Researcher: The site on this Brevundimonas target, a surface-adhesin protein E-like domain-containing protein, mixes aromatic and charged side chains with glycines that leave backbone exposed. How does a 63-residue minibinder cover such a surface and still satisfy its polar groups?

Target sequence: MLAILLAAALQTTAPQPDDHDLVLSSVGRFAVFADRTSLERDGEMVTIRALQVVEPGFEAGGRAYAGGWSNWRFDCAARTGDRLDFASLAEDGTEGPATPDSTPPAPVSPGGDMGDLFDIACAGARSEAETVTSVTAAVSRGRALLAELDGPGPTD

Starting binder: SEADRAAAEFAIGLIALASYASDRPELERKAEAFRGSPTFQRYREHFPDADEDLEKLVERFLR

A model of the two together, with the target as the first chain:
């Protein structure tokens, strides 16, 4: 009876900080993580959220932001991508309201942020792909990667 | 609040447009179009320094 109660306690329905499966997708203007726990398939159509991490100091309206979420739908047969909505991620972890994206579906070129995300969504991540299990870890890791790209000083 | 929502929508709108821009001229064009958008207009209604905020944040993506 005790083992059943412990198993029930471990299977909560409430979100946990380490319930994510975030795969590093690309690093450039953003550090992009694909959230595989959000992945849903319907035939050739796949939806997946991607977390875009920005460097520290991104402020608007007196509030600092860690980045944003983009909710993508890919047609894996046609190789098109459609961003359905996006939402801010504040520095304190608060997710802003989802904003619909009216941009029509577009072809996915190989490479680049969308191409790398498409490959994860449609074909799966490579076995050596870096993963983190929480949004906090993704922000911290993404910012470390972005800092390495900038080096000792800005080039722009 | 309405101001908080406007700022959040401004922040993610700018991140979103930077995601699509392949080079500096494209980012600059998208940022200028964004200046005319309802999202930016709502931000400007709440934040007097909105034009300066847009310029500073766009520069971060251009560097």
């Amino acid at each position: 009876m005790l083992a059943i109660l412990l198993a029930a306690a471990l299977q909560t329905t409430a979100p946990q900080p380490d319930d994510h499966d975030l795969v590093l997708s690309s690093v450039g203007r953003f550090a992009v993580f694909a959230d595989r726990t959000s992945l849903e398939r319907d035939g050739e159509m796949v939806t997946i959220r991607a977390l875009q991490v920005v460097e520290p100091g991104f402020e608007a309206g007196g509030r600092a932001y860690a980045g944003g979420w983009s909710n993508w739908r890919f047609d894996c047969a046609a190789r098109t991508g459609d961003r359905l909505d996006f939402a801010s991620l504040a520095e304190d972890g608060t997710e802003g309201p989802a904003t619909p994206d009216s941009t029509p579906p577009a072809p996915v070129s190989p490479g680049g942020d969308m191409g790398d995300l498409f490959d994860i969504a449609c074909a799966g991540a490579r076995s050596e792909a870096e993963t983190v299990t929480s949004v906090t870890a993704a922000v911290s890791r993404g910012r470390a990667l972005l800092a390495e790209l900038d080096g000792p000083g800005p080039t722009d | 609040s309405e101001a908080d929502r406007a700022a959040a929508e401004f922040a993610i709108g700018l991140i979103a447009l930077a995601s699509y821009a392949s080079d500096r001229p494209e980012l600059e064009r998208k940022a200028e179009a964004f200046r005319g958008s309802p999202t930016f207009q709502r931000y400007r209604e709440h934040f007097p320094d909105a034009d300066e905020d847009l310029e500073k944040l766009v520069e971060r993506f251009l560097r």

Modeller: It lays its first helix across the target's strands, while its third and fourth helices meet a neighbouring loop. All structures and binding effects here are computed, not measured, with designs compared by a model's score for the interface. Each round edits the reference, the best binder so far.

Researcher: Round 1 is I15Y, in the first helix. The isoleucine sits against target F30, Q52, V54, F58 and G67.

Modeller: Predicted affinity falls sharply, and no reliable binding pose emerges. This largely nonpolar pocket probably suits a compact branched side chain and cannot take tyrosine's ring and hydroxyl.

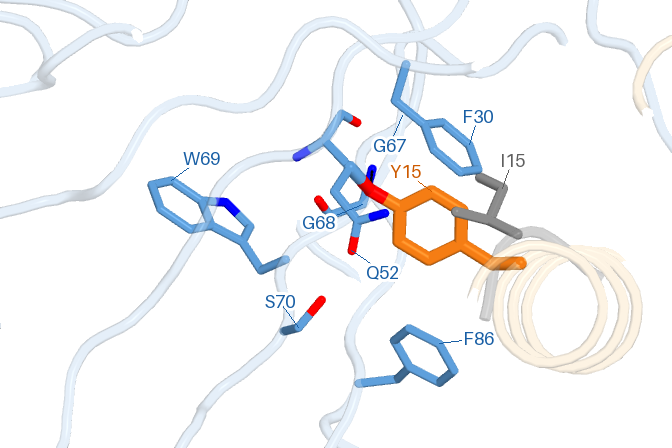
I15Y near target F30, Q52 and G67, with the old side chain gray, the new one orange and target residues blue. Throughout, dashed lines are the polar contacts of just the one model drawn; the discussion ignores those that don't recur across predictions.

Researcher: What about K56R+F61L, in the fourth helix? The lysine has no stable partner, and the phenylalanine rests on target R29, F30 and F58.

Modeller: Predicted affinity rises, making this the reference. R56 hydrogen-bonds to the backbone of target E59. L61 still meets both target rings, and its backbone bonds to target R29. Arginine's long reach and extra donors may help, though this round cannot separate the edits.

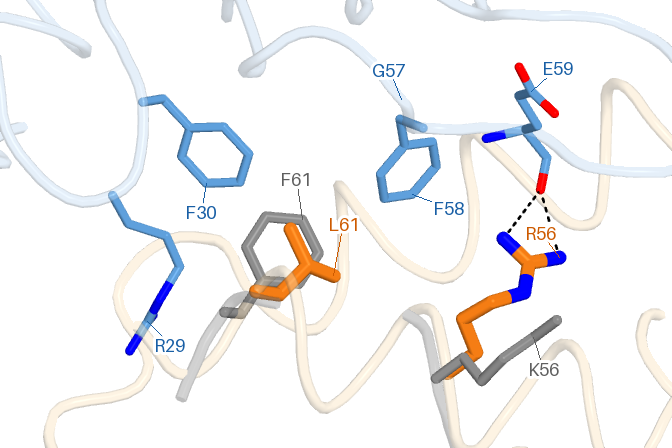
K56R+F61L beside target R29, F30, F58 and E59.

Researcher: Round 3 is I12G, removing a first-helix side chain that covers target G68, F86, A87 and S88.

Modeller: The design is superior by the score and becomes the reference. G12 only grazes the strand, but binder A8 gains a backbone hydrogen bond to target S88, and binder E9 reaches target P97. Binder I15 and S19 lose their hold on target Q52. Glycine usually costs helix stability, but here it probably lets the helix settle closer.

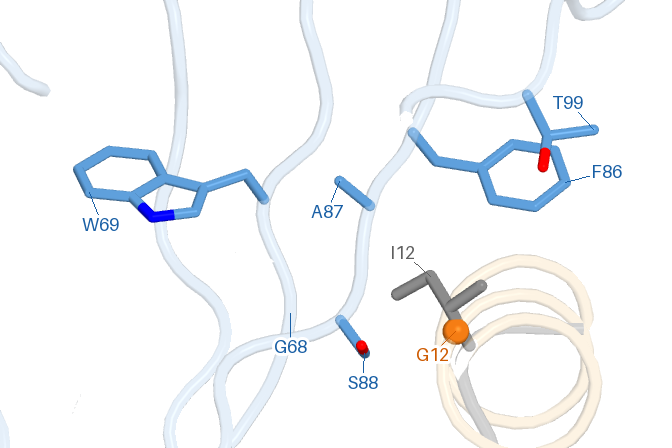
I12G facing target G68, F86, A87 and S88.

Researcher: And S19T+L57V? The serine skims target F30, Q52 and R83, and the leucine leans on target F58.

Modeller: Predicted affinity decreases, so the reference stays. T19 now meets target Q52 and V57 keeps F58, so the contacts don't explain it. Both new residues are beta-branched, which may strain their helices.

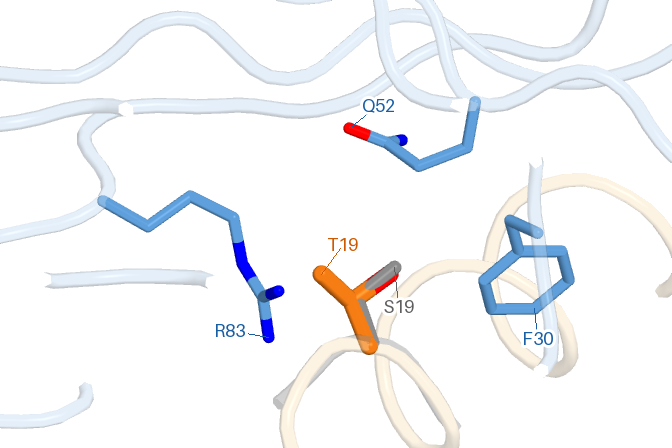
S19T near target F30, Q52 and R83.

Researcher: Round 5 combines A8H+A16M+L27E+Y43T. The A8 backbone bonds to target Y65 and S88, and A16 lies against target F86 and bonds to R83. L27 brushes target R29, while Y43 covers target A60 and bonds to the G61 backbone.

Modeller: This is far inferior by the score, with no dependable pose. Enlarging two close-lying alanines could push the helix away, and threonine may not reach the loop, but no single edit can be blamed.

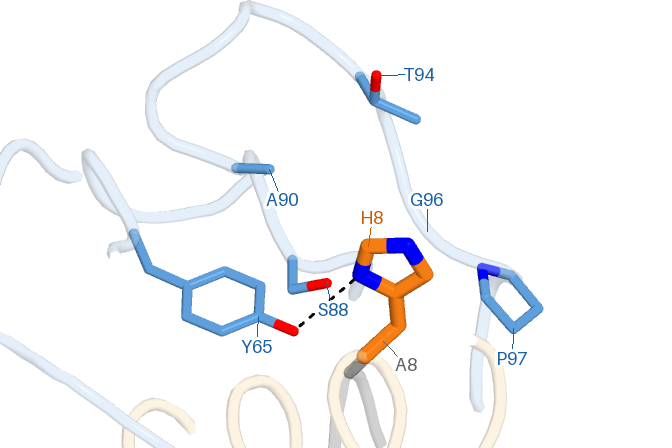
A8H near target Y65, S88 and P97.

Researcher: What happens with A18L+R60K? The alanine touches target F30 and bonds through its backbone to R29. The arginine lies on target G57 and bonds to the P56 backbone.

Modeller: Predicted affinity holds about level, and neither edit is kept. K60 reproduces the arginine's contacts, while L18 hardly reaches target F30. Small gains and losses nearby may cancel.

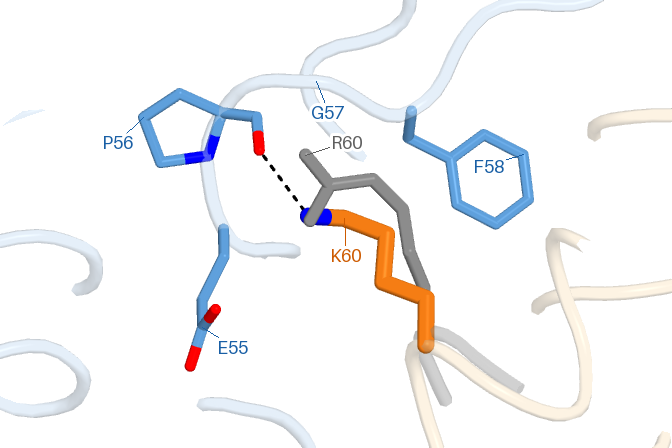
R60K beside target E55, P56, G57 and F58.

Researcher: Round 7 reverses a charge with E55R. This fourth-helix glutamate has no lasting contact with the target.

Modeller: The score is essentially unchanged, as is the reference. The arginine finds no partner either, probably because the position faces solvent.

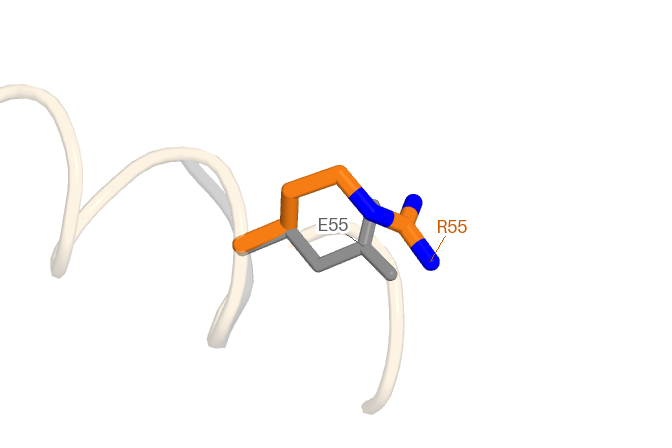
E55R, with no target residue close enough to draw.

Researcher: L61F restores the original ring where leucine contacts target R29, F30 and F58. What does that do?

Modeller: It makes little difference to predicted affinity, so leucine stays. F61 covers the same residues. That suggests K56R supplied the gain in round 2, although the background now includes G12.

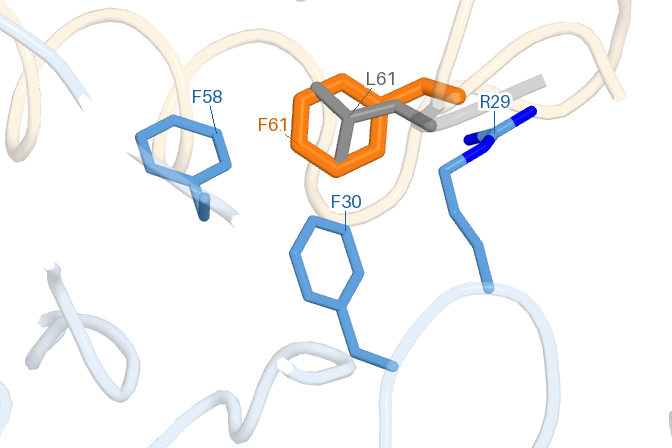
L61F against target R29, F30 and F58.

Researcher: And L61H, putting a polar ring in place of that same leucine?

Modeller: The two designs score about alike, and the reference stands. H61 gives up target R29 and F30, keeps F58 and bonds to the G57 backbone, while binder R60 loses its loop contacts. This spot seems able to trade one arrangement for another.

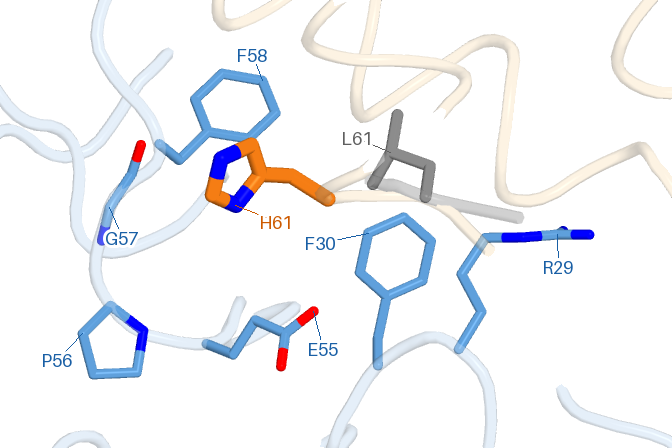
L61H near target F30, G57 and F58.

Researcher: Round 10 is G12F. The glycine makes only glancing contact with target F86, A87 and S88.

Modeller: Predicted affinity drops steeply. The ring touches those residues plus target G67, G68 and W69, yet the links from binder A8 to target S88 and binder E9 to target P97 vanish. Glycine beats both isoleucine and phenylalanine, so bulk here probably props the helix off the sheet.

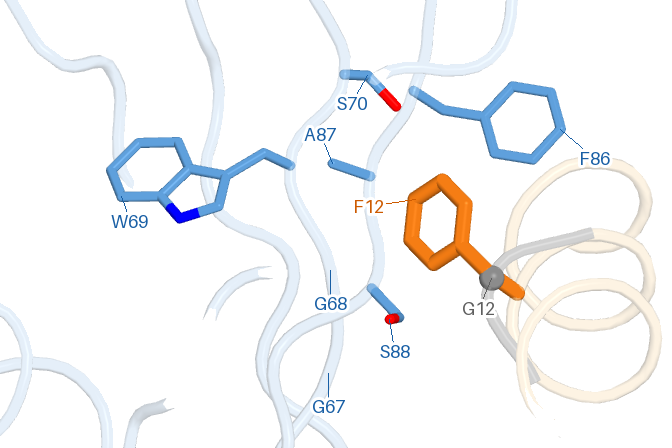
G12F over target G67, G68, W69 and F86.

Researcher: How does A7F+R56H fare? The alanine lightly touches target A60, G61 and Y65, and the arginine bonds to the backbone of target E59.

Modeller: By the score, it is much inferior. F7 presses on target A60, R63 and Y65, and binder D4 gains a salt bridge to target R63. However, H56 loses the E59 bond, and binder residues 8 to 10 shed contacts. A displaced helix, the shorter side chain at 56, or both could be responsible.

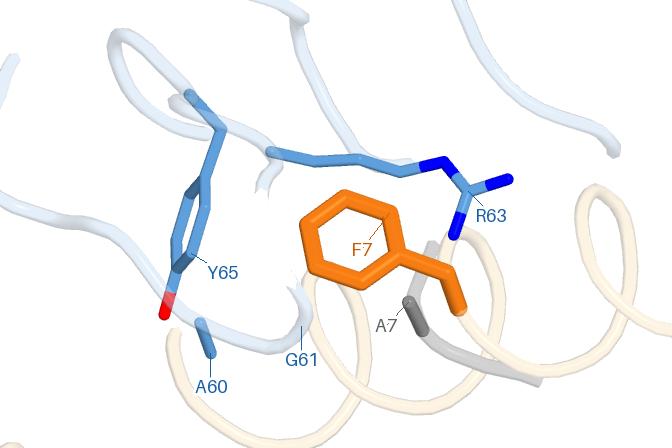
A7F beside target A60, R63 and Y65.

Researcher: Round 12 adds acids to the first helix, G13D+A18E. The glycine just reaches target F86, and the alanine contacts target R29 and F30.

Modeller: Predicted affinity falls, and both are discarded. D13 hydrogen-bonds to target T99, but E18, lying against target R29 and F30, comes close to target D113. Repulsion between these acids is plausible, though not isolated.

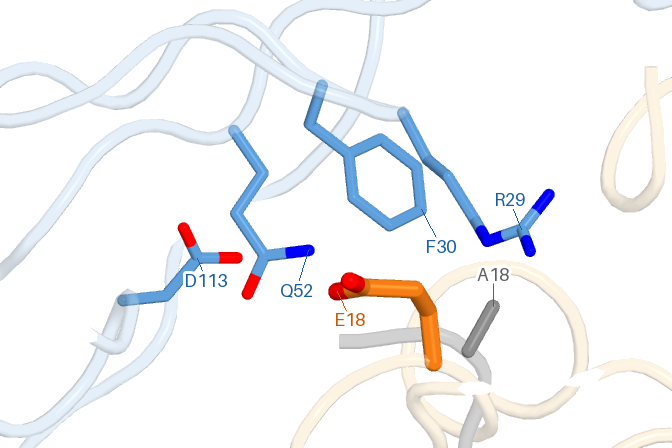
A18E near target R29, F30 and D113.

Researcher: What about A21Q, in the loop after the first helix, where alanine's backbone bonds to target R29?

Modeller: Predicted affinity barely moves, so alanine remains. Q21 meets target G112 instead, and binder Y20 leaves target W72 and M114. Those tyrosine contacts may be dispensable, or offset by new ones from binder I15 and A16.

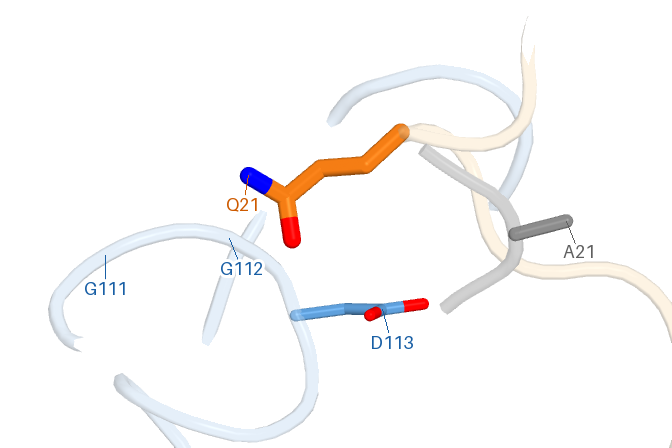
A21Q near target G111, G112 and D113, with the old binder laid onto the new pose.

Researcher: Round 14 is A8G+I15E+A21F+L61E. A8 bonds to target Y65 and S88, and A21 to target R29. I15 fills its pocket, and L61 contacts target R29, F30 and F58.

Modeller: There is a large decrease in predicted affinity. G8 keeps its backbone bonds and F21 rests on target R29. E15 bonds to the target G68 backbone but leaves F30 and V54, and E61 retains only F30. Burying carboxylates on a nonpolar patch is the likeliest cost, though the edits are confounded.

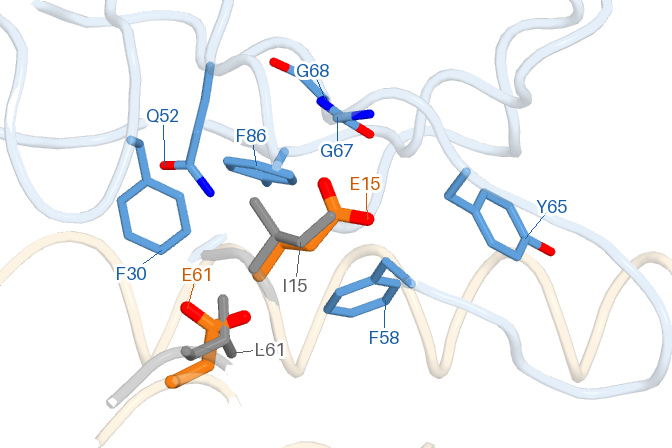
I15E+L61E around target F30, F58 and G68.

Researcher: And R60K+L61I? The arginine contacts target P56 and G57, and the leucine target R29, F30 and F58.

Modeller: Neither design is clearly superior by the score, so the reference continues. K60 keeps the loop contacts and adds target F58, and I61 covers leucine's partners. These conservative swaps apparently preserve the fit.

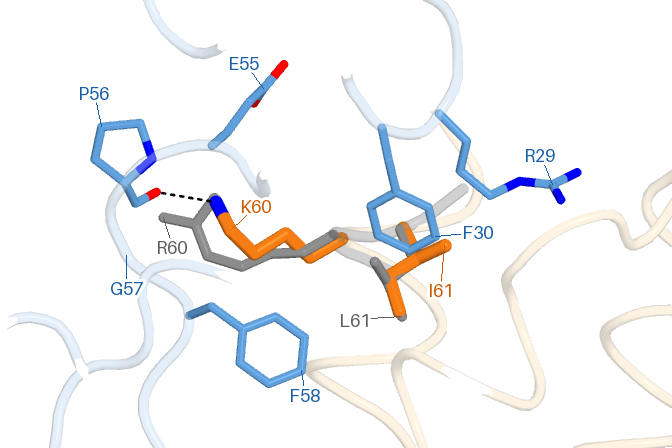
R60K+L61I beside target R29, F30, P56 and F58.

Researcher: Round 16 is E9T+Y20S+E28L+R60M. E9 touches target P97, and Y20 lies on target W72, D113 and M114. E28 has no regular partner, and R60 contacts target P56 and G57.

Modeller: Predicted affinity increases, and all four edits enter the reference. T9 meets target T99, S20 hydrogen-bonds to target R83, and M60 lies along target E55, G57 and F58. L28 stays out of the interface. Binder I15, A16 and S19 gain contacts, suggesting a better-seated helix, but the credit cannot be divided.

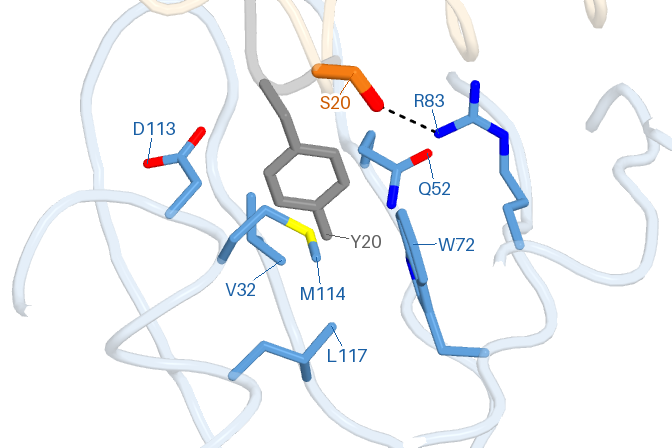
Y20S near target W72, R83, D113 and M114.

Researcher: Which design is best overall?

Modeller: That one, carrying E9T+I12G+Y20S+E28L+K56R+R60M+F61L. It is far superior to the start by the score, and its interface is confidently predicted.

Final binder: SEADRAAATFAGGLIALASSASDRPELLRKAEAFRGSPTFQRYREHFPDADEDLERLVEMLLR

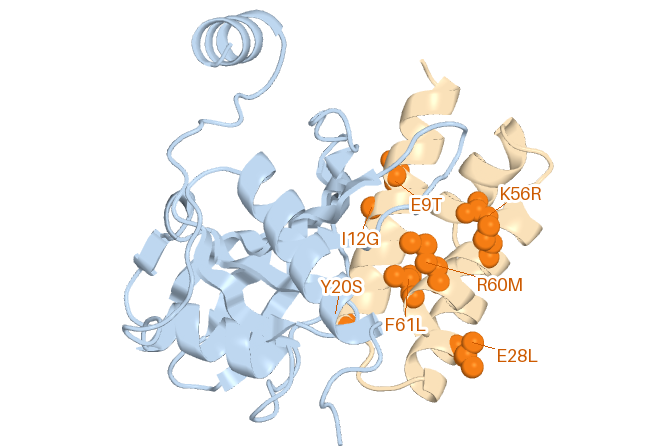
The final complex, with the target pale blue, the binder pale orange and side chains that differ from the start as orange spheres.

Researcher: So what does this target want from a binder?

Modeller: The predictions favor a first helix lying close to the sheet, with glycine at binder position 12 and isoleucine at 15, in the pocket around target F30, V54 and F58. Alanines at 8, 16 and 18 accompany backbone bonds to target Y65, S88, R83 and R29, though their size is never tested alone.

Along the target loop, the favored design has binder Y43 at target A60 and G61, binder R56 bonding to the target E59 backbone, and binder L57 on target F58. Position 61 accepts leucine, phenylalanine, histidine and apparently isoleucine, while 55 takes either charge. Binder T9, S20 and M60 are supported only as a group, together with L28.

The predictions argue against bulk at 12 and tyrosine at 15. Less certainly, they disfavor acids at 15, 18 or 61 and large residues at 7, 8 or 16. Extra contacts do not seem to pay when they disturb how the helix sits.